The target is cystatin-B from a bony fish (Clupeocephala), a member of the cystatin family of cysteine protease inhibitors. The site combines one face of its helix, the neighbouring strands and nearby loops, and the binder is a nanobody (VHH).

Target sequence: MLCGGTSQAKEADQEIQQLCDSMKPHAEQKAGKTYDVFTARSYKTQVVAGTNYFIKVHVGGDDHVHLRVHKQLPCNGGETSLSAMQQSKTHHDPIEFF

Starting nanobody: QVQLVESGGGLVQAGGSLRLSCTASGRTLSHYDFAWFRQAPGKEREFLATVLGATGGTYYMDSVKGRFTISRDKGKNTVYLQMDSLKPEDTAVYYCTAQSLISIGGRYWGQGTQVTVSS

Backbone model:
Amino acid sequence: MLCGGTSQAKEADQEIQQLCDSMKPHAEQKAGKTYDVFTARSYKTQVVAGTNYFIKVHVGGDDHVHLRVHKQLPCNGGETSLSAMQQSKTHHDPIEFF
Amino acid sequence: QVQLVESGGGLVQAGGSLRLSCTASGRTLSHYDFAWFRQAPGKEREFLATVLGATGGTYYMDSVKGRFTISRDKGKNTVYLQMDSLKPEDTAVYYCTAQSLISIGGRYWGQGTQVTVSS
């Protein structure tokens, strides 16, 4: 039952940055390049079997990426994984579900 | 460094109720997902229920759905398990867990609290 929750963008905090740091190698593998800047700006959440986090990450200059990170339910281990990524975003591009 | 302390266990007759509490050390852990597990003697540890930190979503195993209710007091960093209509087969050590956003090294377990349901 998915009642009452809103998925408005929130500012990234230290815990979201730590999640992004753990996803950085996977993001670099998907992008085929390395990032010298990898700073989480904002995120949205989505109720699934677990939680999807959609995170806007600054990667230098005007360039941003949007990450989809899935966190499993505790009964399934509670592990996080980078399940999708959008590149070539700007700070103005809104976070959308993908 | 998260420490979890369970309380509220004890002896209760079948059909009765207990409310377990789990308090996490430190300040509010808003991104942590909390869960209850139990382990009866000679059996594997069994997941019961979870409340997700980011969304507030709850999930239950079928064996306890309708009898057990998980909830969280955001202001006190405390998670509860309300157990109603208890049965002798609910006898076990009950464990609280918390899982941070970081997969490796981010899962914490309490020491457990004994629940004994007599017939």

Numbering is sequential along each chain and follows no antibody scheme. All structures here are computed, and whether a mutation helps or hurts binding is likewise a prediction that no experiment has checked.

On the target, the helix presents Glu15, Ile16, Gln18 and Leu19, the strands present Tyr43, Val47, Tyr53, Lys71 and Thr80, and the loops include Val48 to Gly50 and Gln72 to Glu79. In the starting binder, CDR1 meets the start of the helix and Lys71, CDR2 covers the Val47 region along with Leu73 and Pro74, and CDR3 spans the helix and the Pro74 loop. Each trial mutates the best design so far, which I call the reference. All mutations are in the binder.

Trial 1, Thr50Ile in CDR2, is inferior to the starting design by the score. The original threonine rests against the target's Pro74. Isoleucine keeps the branched shape but replaces the hydroxyl with a larger, nonpolar group. The variant cannot be placed reliably on the target, so crowding beside the proline is only a guess.

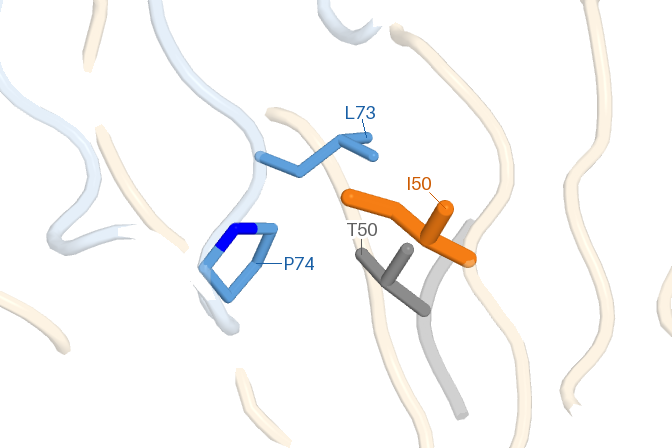
Thr50Ile beside target Leu73 and Pro74, with the old side chain gray, the new one orange and target residues blue. Throughout, dashed lines are the polar contacts of just the one model drawn; only those that persist from model to model count as bonds in the text.

Trial 2 combines Tyr32Phe/Tyr59Ser and is predicted to weaken binding. Binder Tyr32, in CDR1, only grazes target Glu15, while Tyr59, in CDR2, hydrogen bonds to the backbone of target Val48 and leans on Leu73. Serine is probably too short for either job, but the variant's binding mode is uncertain and the two mutations cannot be separated.

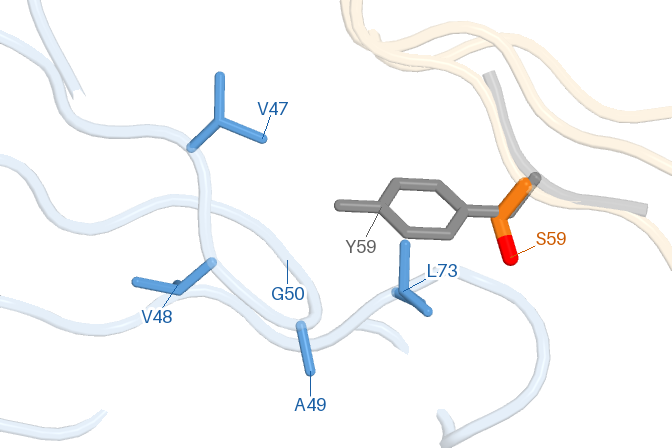
Tyr59Ser with target Val47, Val48, Ala49, Gly50 and Leu73.

Trial 3, Tyr32Arg, gives a poorer predicted binder. A positive charge near the target's Glu15 sounds attractive, yet the modelling yields no dependable complex. The tyrosine's faint contact does not explain that, though its ring may help shape CDR1.

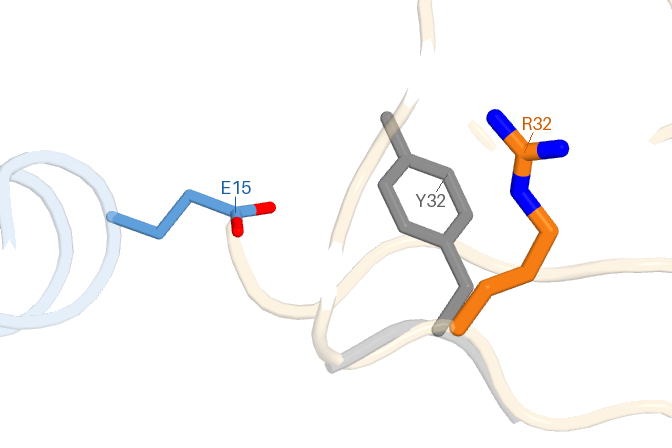
Tyr32Arg next to target Glu15.

In trial 4, Gln99Asp in CDR3 is predicted to strengthen binding. The glutamine lies against target Gly78, whereas the shorter aspartate only brushes Lys71, Pro74 and Gly78. The gain therefore does not seem to come from tighter packing. A compact, negative side chain may suit the neighbourhood of Lys71, although no salt bridge to it appears in this model. This variant becomes the reference.

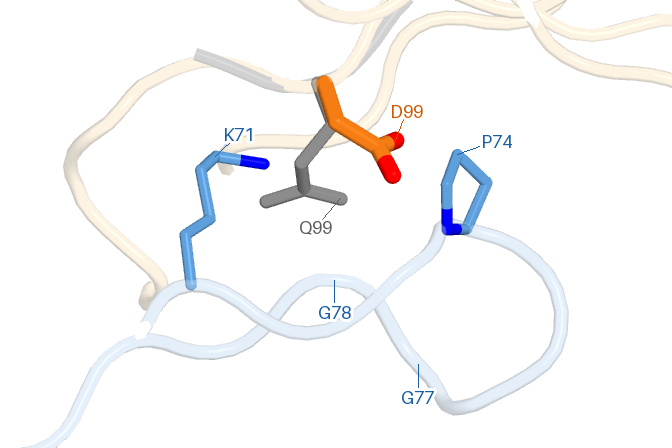
Gln99Asp among target Lys71, Pro74, Gly77 and Gly78.

Trial 5, Asp99Asn/Ile102Glu in CDR3, is far inferior by the score. One mutation removes the negative charge near target Lys71. The other puts a carboxylate where isoleucine sat against Gln18 on the target's helix, not far from the acidic Glu15. Either could be costly, and without a trustworthy model of the complex neither can be singled out.

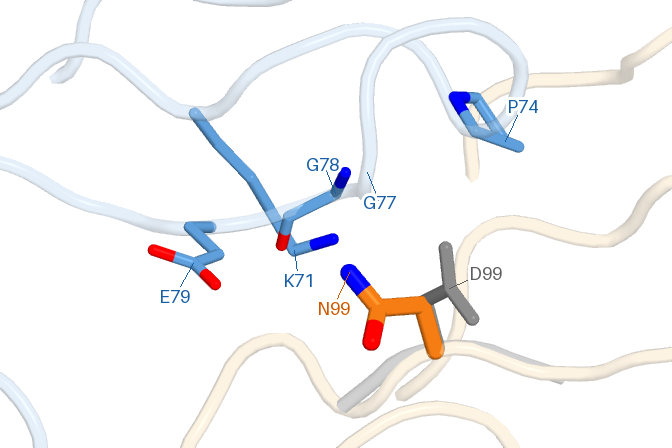
Asp99Asn, laid onto the earlier design's pose, with target Lys71, Pro74 and Gly77 to Glu79.

With Leu101Ile/Arg107Lys, both in CDR3, trial 6 is predicted to weaken binding. Binder Leu101 nestles among target Glu15, Ile16, Leu19, Tyr53 and Lys71, and its backbone hydrogen bonds to Thr80. Isoleucine, which branches closer to the backbone, loses Glu15, Ile16 and that bond. Lys107 keeps the arginine's hydrogen bond to the backbone of target Pro74, and binder Asp99 gains a salt bridge to Lys71. The poorer fit at 101 is the visible loss, though it is not tested alone.

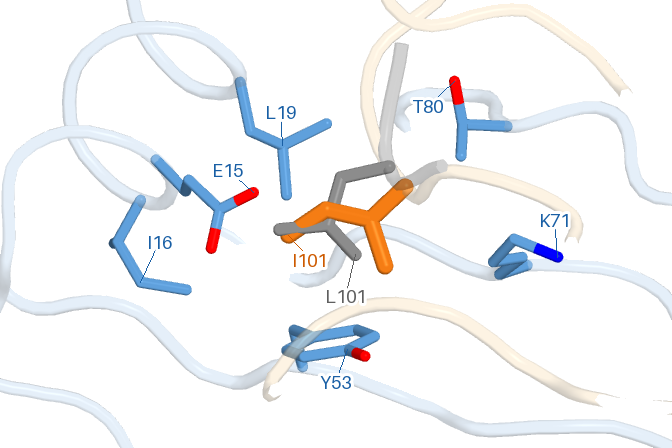
Leu101Ile among target Glu15, Ile16, Leu19, Tyr53, Lys71 and Thr80.

Trial 7, Thr28Asn in CDR1, leaves predicted binding about the same. The threonine has no lasting contact with the target. Asparagine reaches target Glu15, and binder Asp99 settles against Pro74, but these additions bring no clear benefit. The reference keeps Thr28.

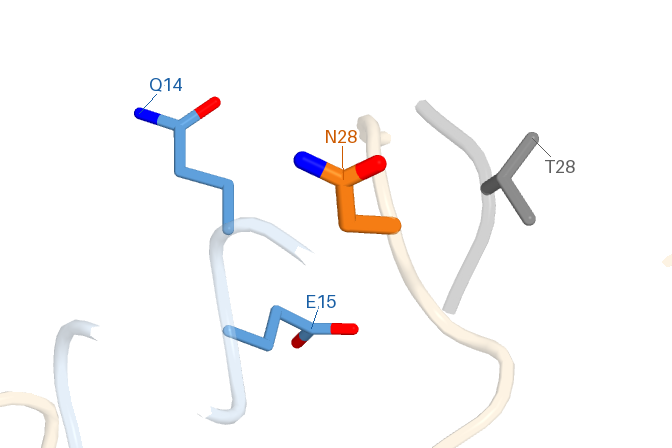
Thr28Asn near target Gln14 and Glu15.

Trial 8 tests Leu101Tyr and produces a poorer predicted binder. Tyrosine retains target Glu15, Leu19 and the backbone hydrogen bond to Thr80, but gives up Ile16, Tyr53 and Lys71. A new backbone hydrogen bond between binder His31 and target Glu15 does not make up for it. Together with the isoleucine variant, this suggests that the hollow between helix and sheet fits leucine's shape more than it rewards bulk.

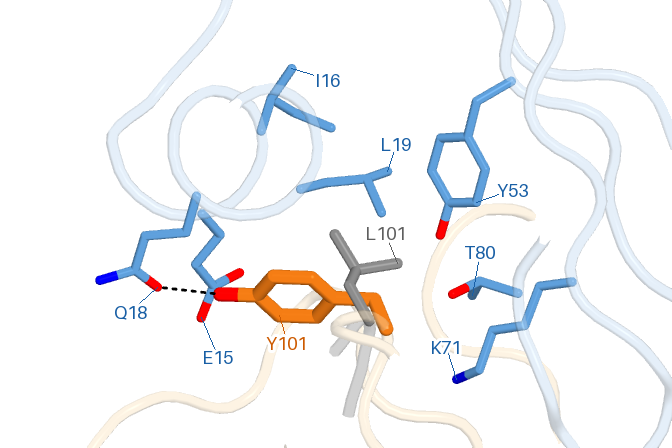
Leu101Tyr with target Glu15, Ile16, Gln18, Leu19, Tyr53, Lys71 and Thr80.

Trial 9, Gly57Ala in CDR2, is superior by the score. Glycine makes no sustained contact here, and alanine just reaches the target's Val47. The methyl group may add a little hydrophobic contact or steady the loop, but so light a touch cannot settle the cause. Ala57 joins Asp99 in the reference.

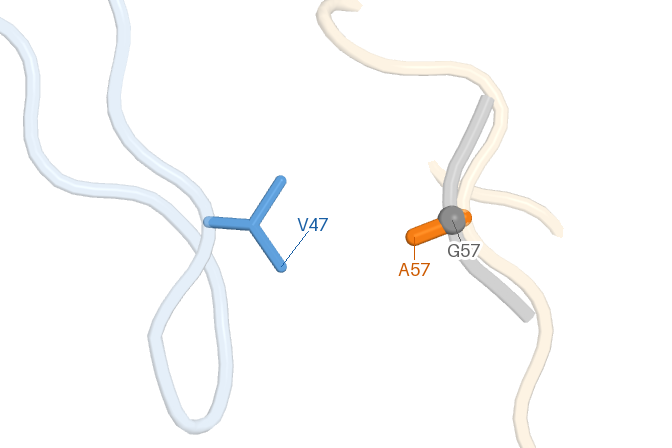
Gly57Ala near target Val47.

Trial 10 applies Thr50Ile to this updated reference and is predicted to weaken binding greatly. Once more, a threonine that fits against target Pro74 gives way to a variant with no reliable placement. Seeing this in both backgrounds supports the idea that the position needs a small side chain, its hydroxyl, or both.

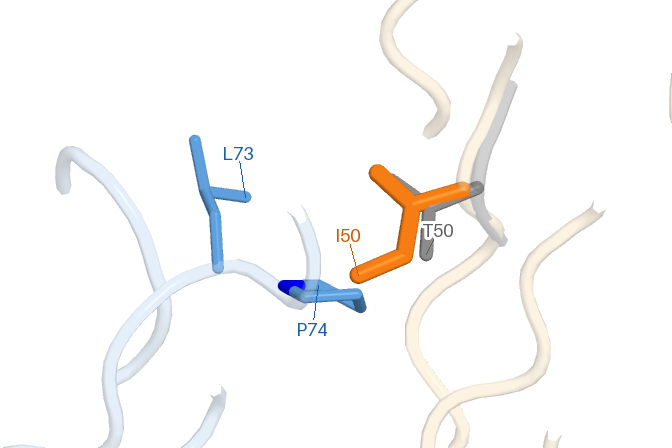
Thr50Ile, laid onto the earlier design's pose, beside target Leu73 and Pro74.

Arg107Thr, in trial 11, makes a poorer predicted binder. The long CDR3 arginine hydrogen bonds to the backbone of target Pro74, while threonine makes no persistent contact and presumably cannot span the distance. Binder Asp33 now lies against Pro74, which is not enough to compensate.

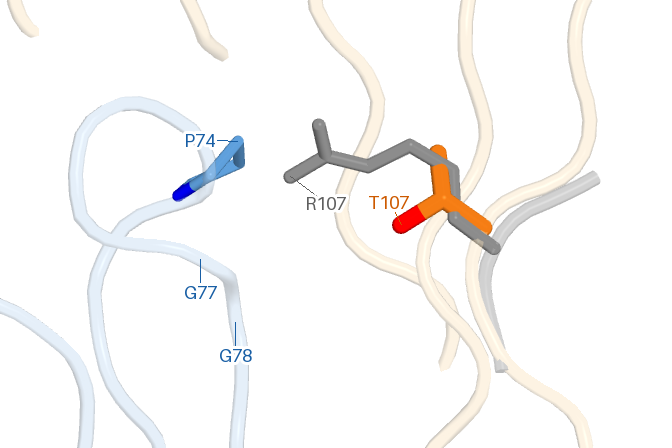
Arg107Thr with target Pro74, Gly77 and Gly78.

Trial 12, Thr55Ser/Ser100Asp, is inferior by the score. In CDR2, removing threonine's methyl group reduces a solid contact with target Val47 to a glancing one, and binder Ala54 comes away from Tyr53. In CDR3, Ser100 only skims target Lys71 and Gly78, whereas Asp100 hydrogen bonds to Lys71 through its backbone. The looser CDR2 packing is a plausible cause, but either mutation could contribute.

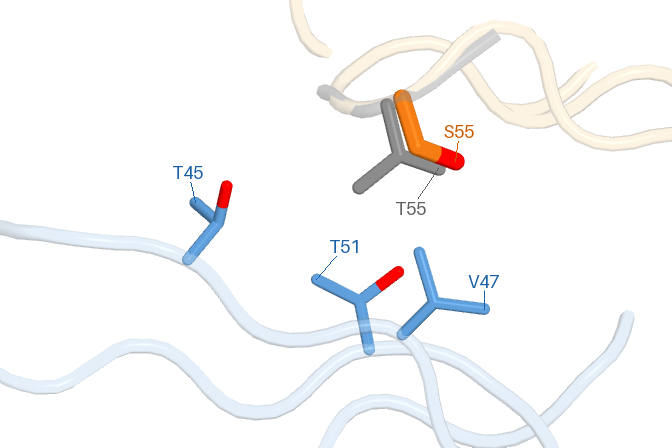
Thr55Ser with target Thr45, Val47 and Thr51.

For trial 13, Arg107Ser, the prediction is weaker binding. Like threonine, serine loses the hydrogen bond to the backbone of target Pro74, and here binder Leu101 also parts from Lys71. Both short replacements point to reach as the useful property at 107.

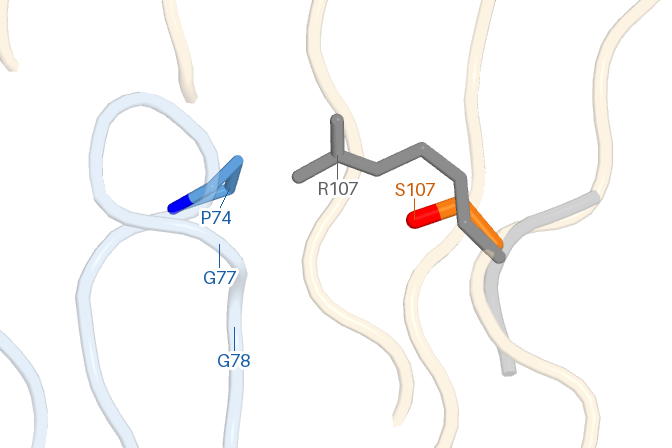
Arg107Ser with target Pro74, Gly77 and Gly78.

Trial 14, Thr50Phe/Ile102Leu, is a far poorer predicted binder. Phe50 touches target Leu73 and Cys75 as well as Pro74, but the rest of CDR2 suffers: binder Leu52 leaves Gly50, Ala54 leaves Tyr53, and Tyr59 loses its hydrogen bond to the Val48 backbone. In CDR3, Leu102 keeps target Gln18 but drops Leu19, which Ile102 touches in this reference. The ring may be wedging CDR2 away, consistent with the isoleucine results at 50, although the mutation at 102 may share the blame.

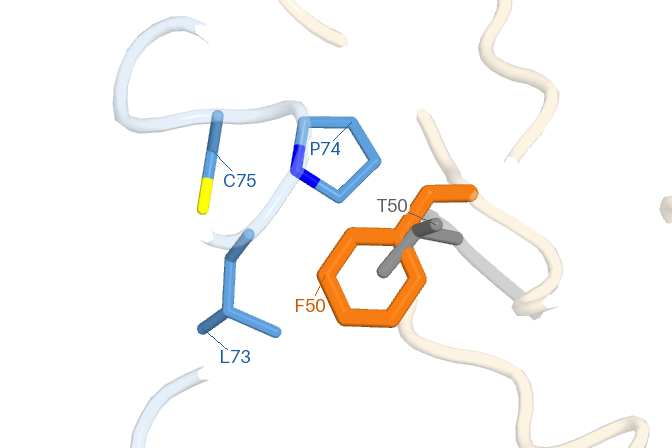
Thr50Phe against target Leu73, Pro74 and Cys75.

Trial 15 pairs Ser100Gly/Ile102Val in CDR3 and is predicted to strengthen binding. Gly100 keeps only the serine's faint contact with target Lys71, and Val102 stays against Gln18 while letting go of Leu19. With both side chains smaller and nothing new gained, the contacts do not explain the improvement. The loop may sit more comfortably on either side of binder Leu101, but neither mutation can take the credit alone. Both enter the reference.

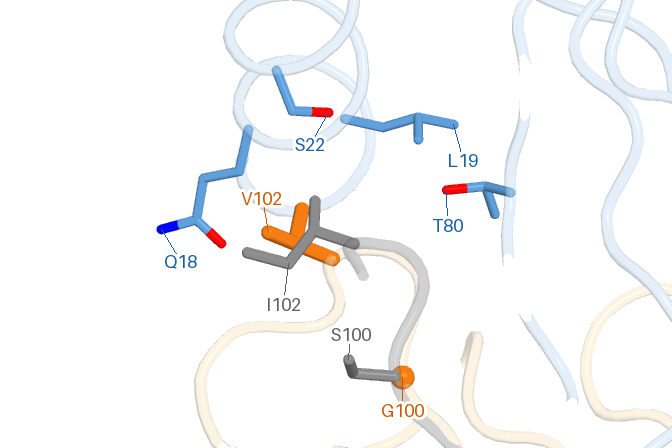
Ile102Val and Ser100Gly, with target Gln18, Leu19, Ser22 and Thr80.

Trial 16, Asp99Met, is inferior by the score. In the current reference, the backbone of binder Asp99 hydrogen bonds to target Lys71. Methionine preserves that bond and adds packing against Pro74 and Gly78, but binder Arg107 loses both its hydrogen bond and its packing at Pro74. The longer side chain may displace the arginine, and it also removes the charge near Lys71.

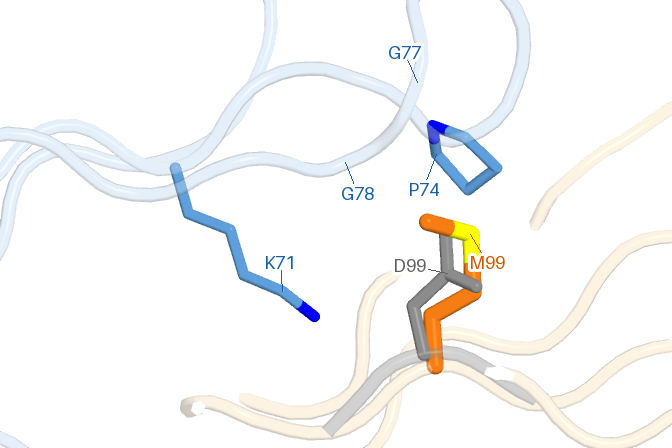
Asp99Met among target Lys71, Pro74, Gly77 and Gly78.

In trial 17, Thr55Pro is predicted to weaken binding. Proline loses the threonine's contact with target Val47, while binder Leu52 and Ala54 separate from target Gly50 and Tyr53, respectively. Its constrained backbone may reshape the tip of CDR2. As in the serine variant, losing threonine coincides with a looser hold on this part of the target.

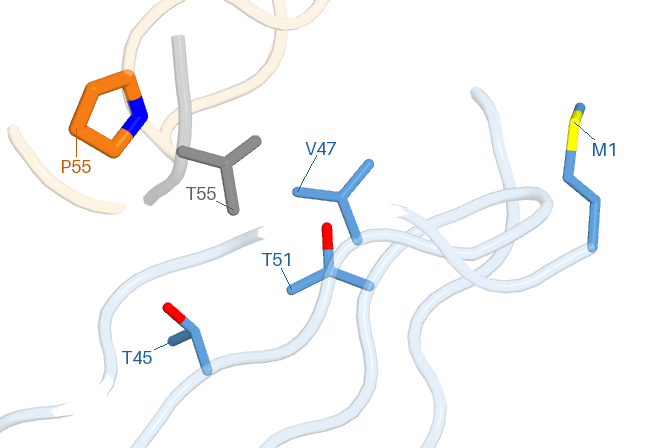
Thr55Pro with target Met1, Thr45, Val47 and Thr51.

Trial 18, Asp33Asn in CDR1, is far inferior by the score. The aspartate forms a salt bridge with target Lys71, while the similarly sized but neutral asparagine merely grazes Lys71, Gln72 and Pro74. Binder Asp99 and Leu101 also lose their contacts with the lysine, though the Gly100 backbone picks up a hydrogen bond to it. Because shape hardly changes, this is good evidence that the charge matters, perhaps by holding Lys71 in place for CDR3.

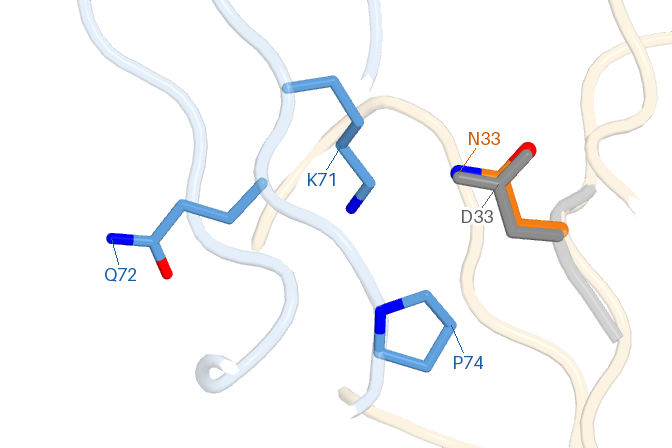
Asp33Asn with target Lys71, Gln72 and Pro74.

Trial 19, Leu29Asn/Asp99Met, yields a poorer predicted binder. In CDR1, Asn29 meets target Glu15 where leucine had no stable contact. Met99 keeps the backbone hydrogen bond to Lys71 and spreads over Pro74, Gly77 and Gly78. However, binder Leu101 loses Lys71 and its hydrogen bond to Thr80, and Arg107 no longer rests against Pro74. Methionine is already unfavorable alone, so the effect of Asn29 remains unclear.

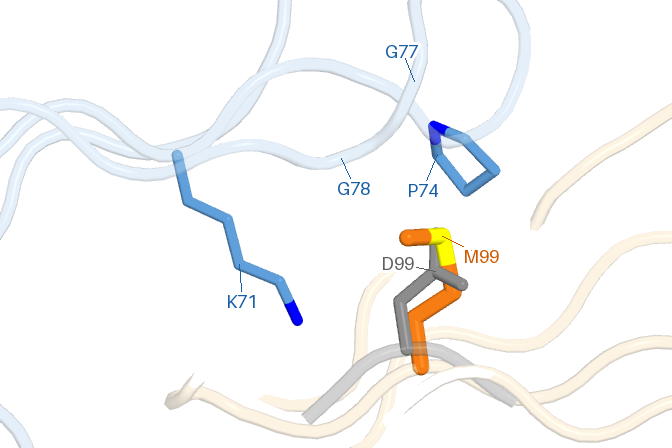
Asp99Met with target Lys71, Pro74, Gly77 and Gly78.

The best design overall is the one from trial 15, carrying Gly57Ala/Gln99Asp/Ser100Gly/Ile102Val. It is a far better predicted binder than the starting nanobody, and its modelled interface is moderately confident.

Final sequence: QVQLVESGGGLVQAGGSLRLSCTASGRTLSHYDFAWFRQAPGKEREFLATVLGATGATYYMDSVKGRFTISRDKGKNTVYLQMDSLKPEDTAVYYCTADGLVSIGGRYWGQGTQVTVSS

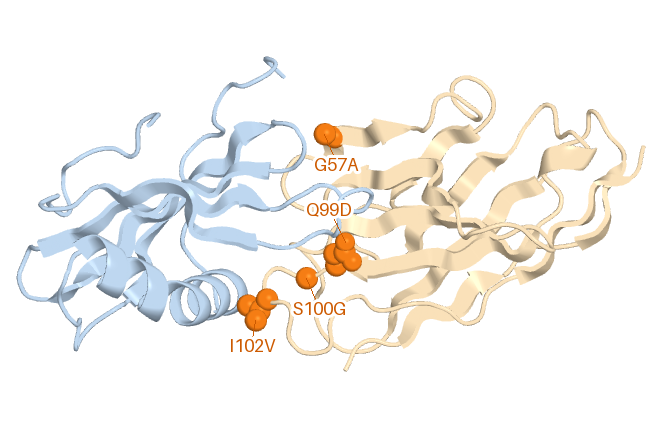
The whole final complex, with the target pale blue, the binder pale orange and the side chains that differ from the start as orange spheres.

For this target, the predictions favor a binder organised around the target's Lys71 and the hollow beside it. That means a negative charge at binder position 33 for the salt bridge, and leucine at 101 to fit among target Glu15, Ile16, Leu19, Tyr53 and Lys71. Around that leucine, they favor compact residues: aspartate at 99, and glycine at 100 together with valine at 102.

Target Pro74 is best served by a small threonine at binder position 50 and a side chain at 107 long enough to hydrogen bond to the proline's backbone, as arginine does. Near target Val47 and Val48, the preferred binder residues are Thr55, Ala57 and Tyr59, with the tyrosine supported only by a paired mutation. Binder His31, Phe47, Leu52, Ala54 and Ser103 also contribute to the modelled interface but are untested.

The changes to avoid in the binder are neutralising Asp33, putting a larger hydrophobe at 50, shortening 107 to serine or threonine, and introducing tyrosine at 101, methionine at 99, proline at 55 or arginine at 32. Extra contact at one position is a poor guide here, because the predictions tend to penalise it when neighbouring residues lose their hold on the target.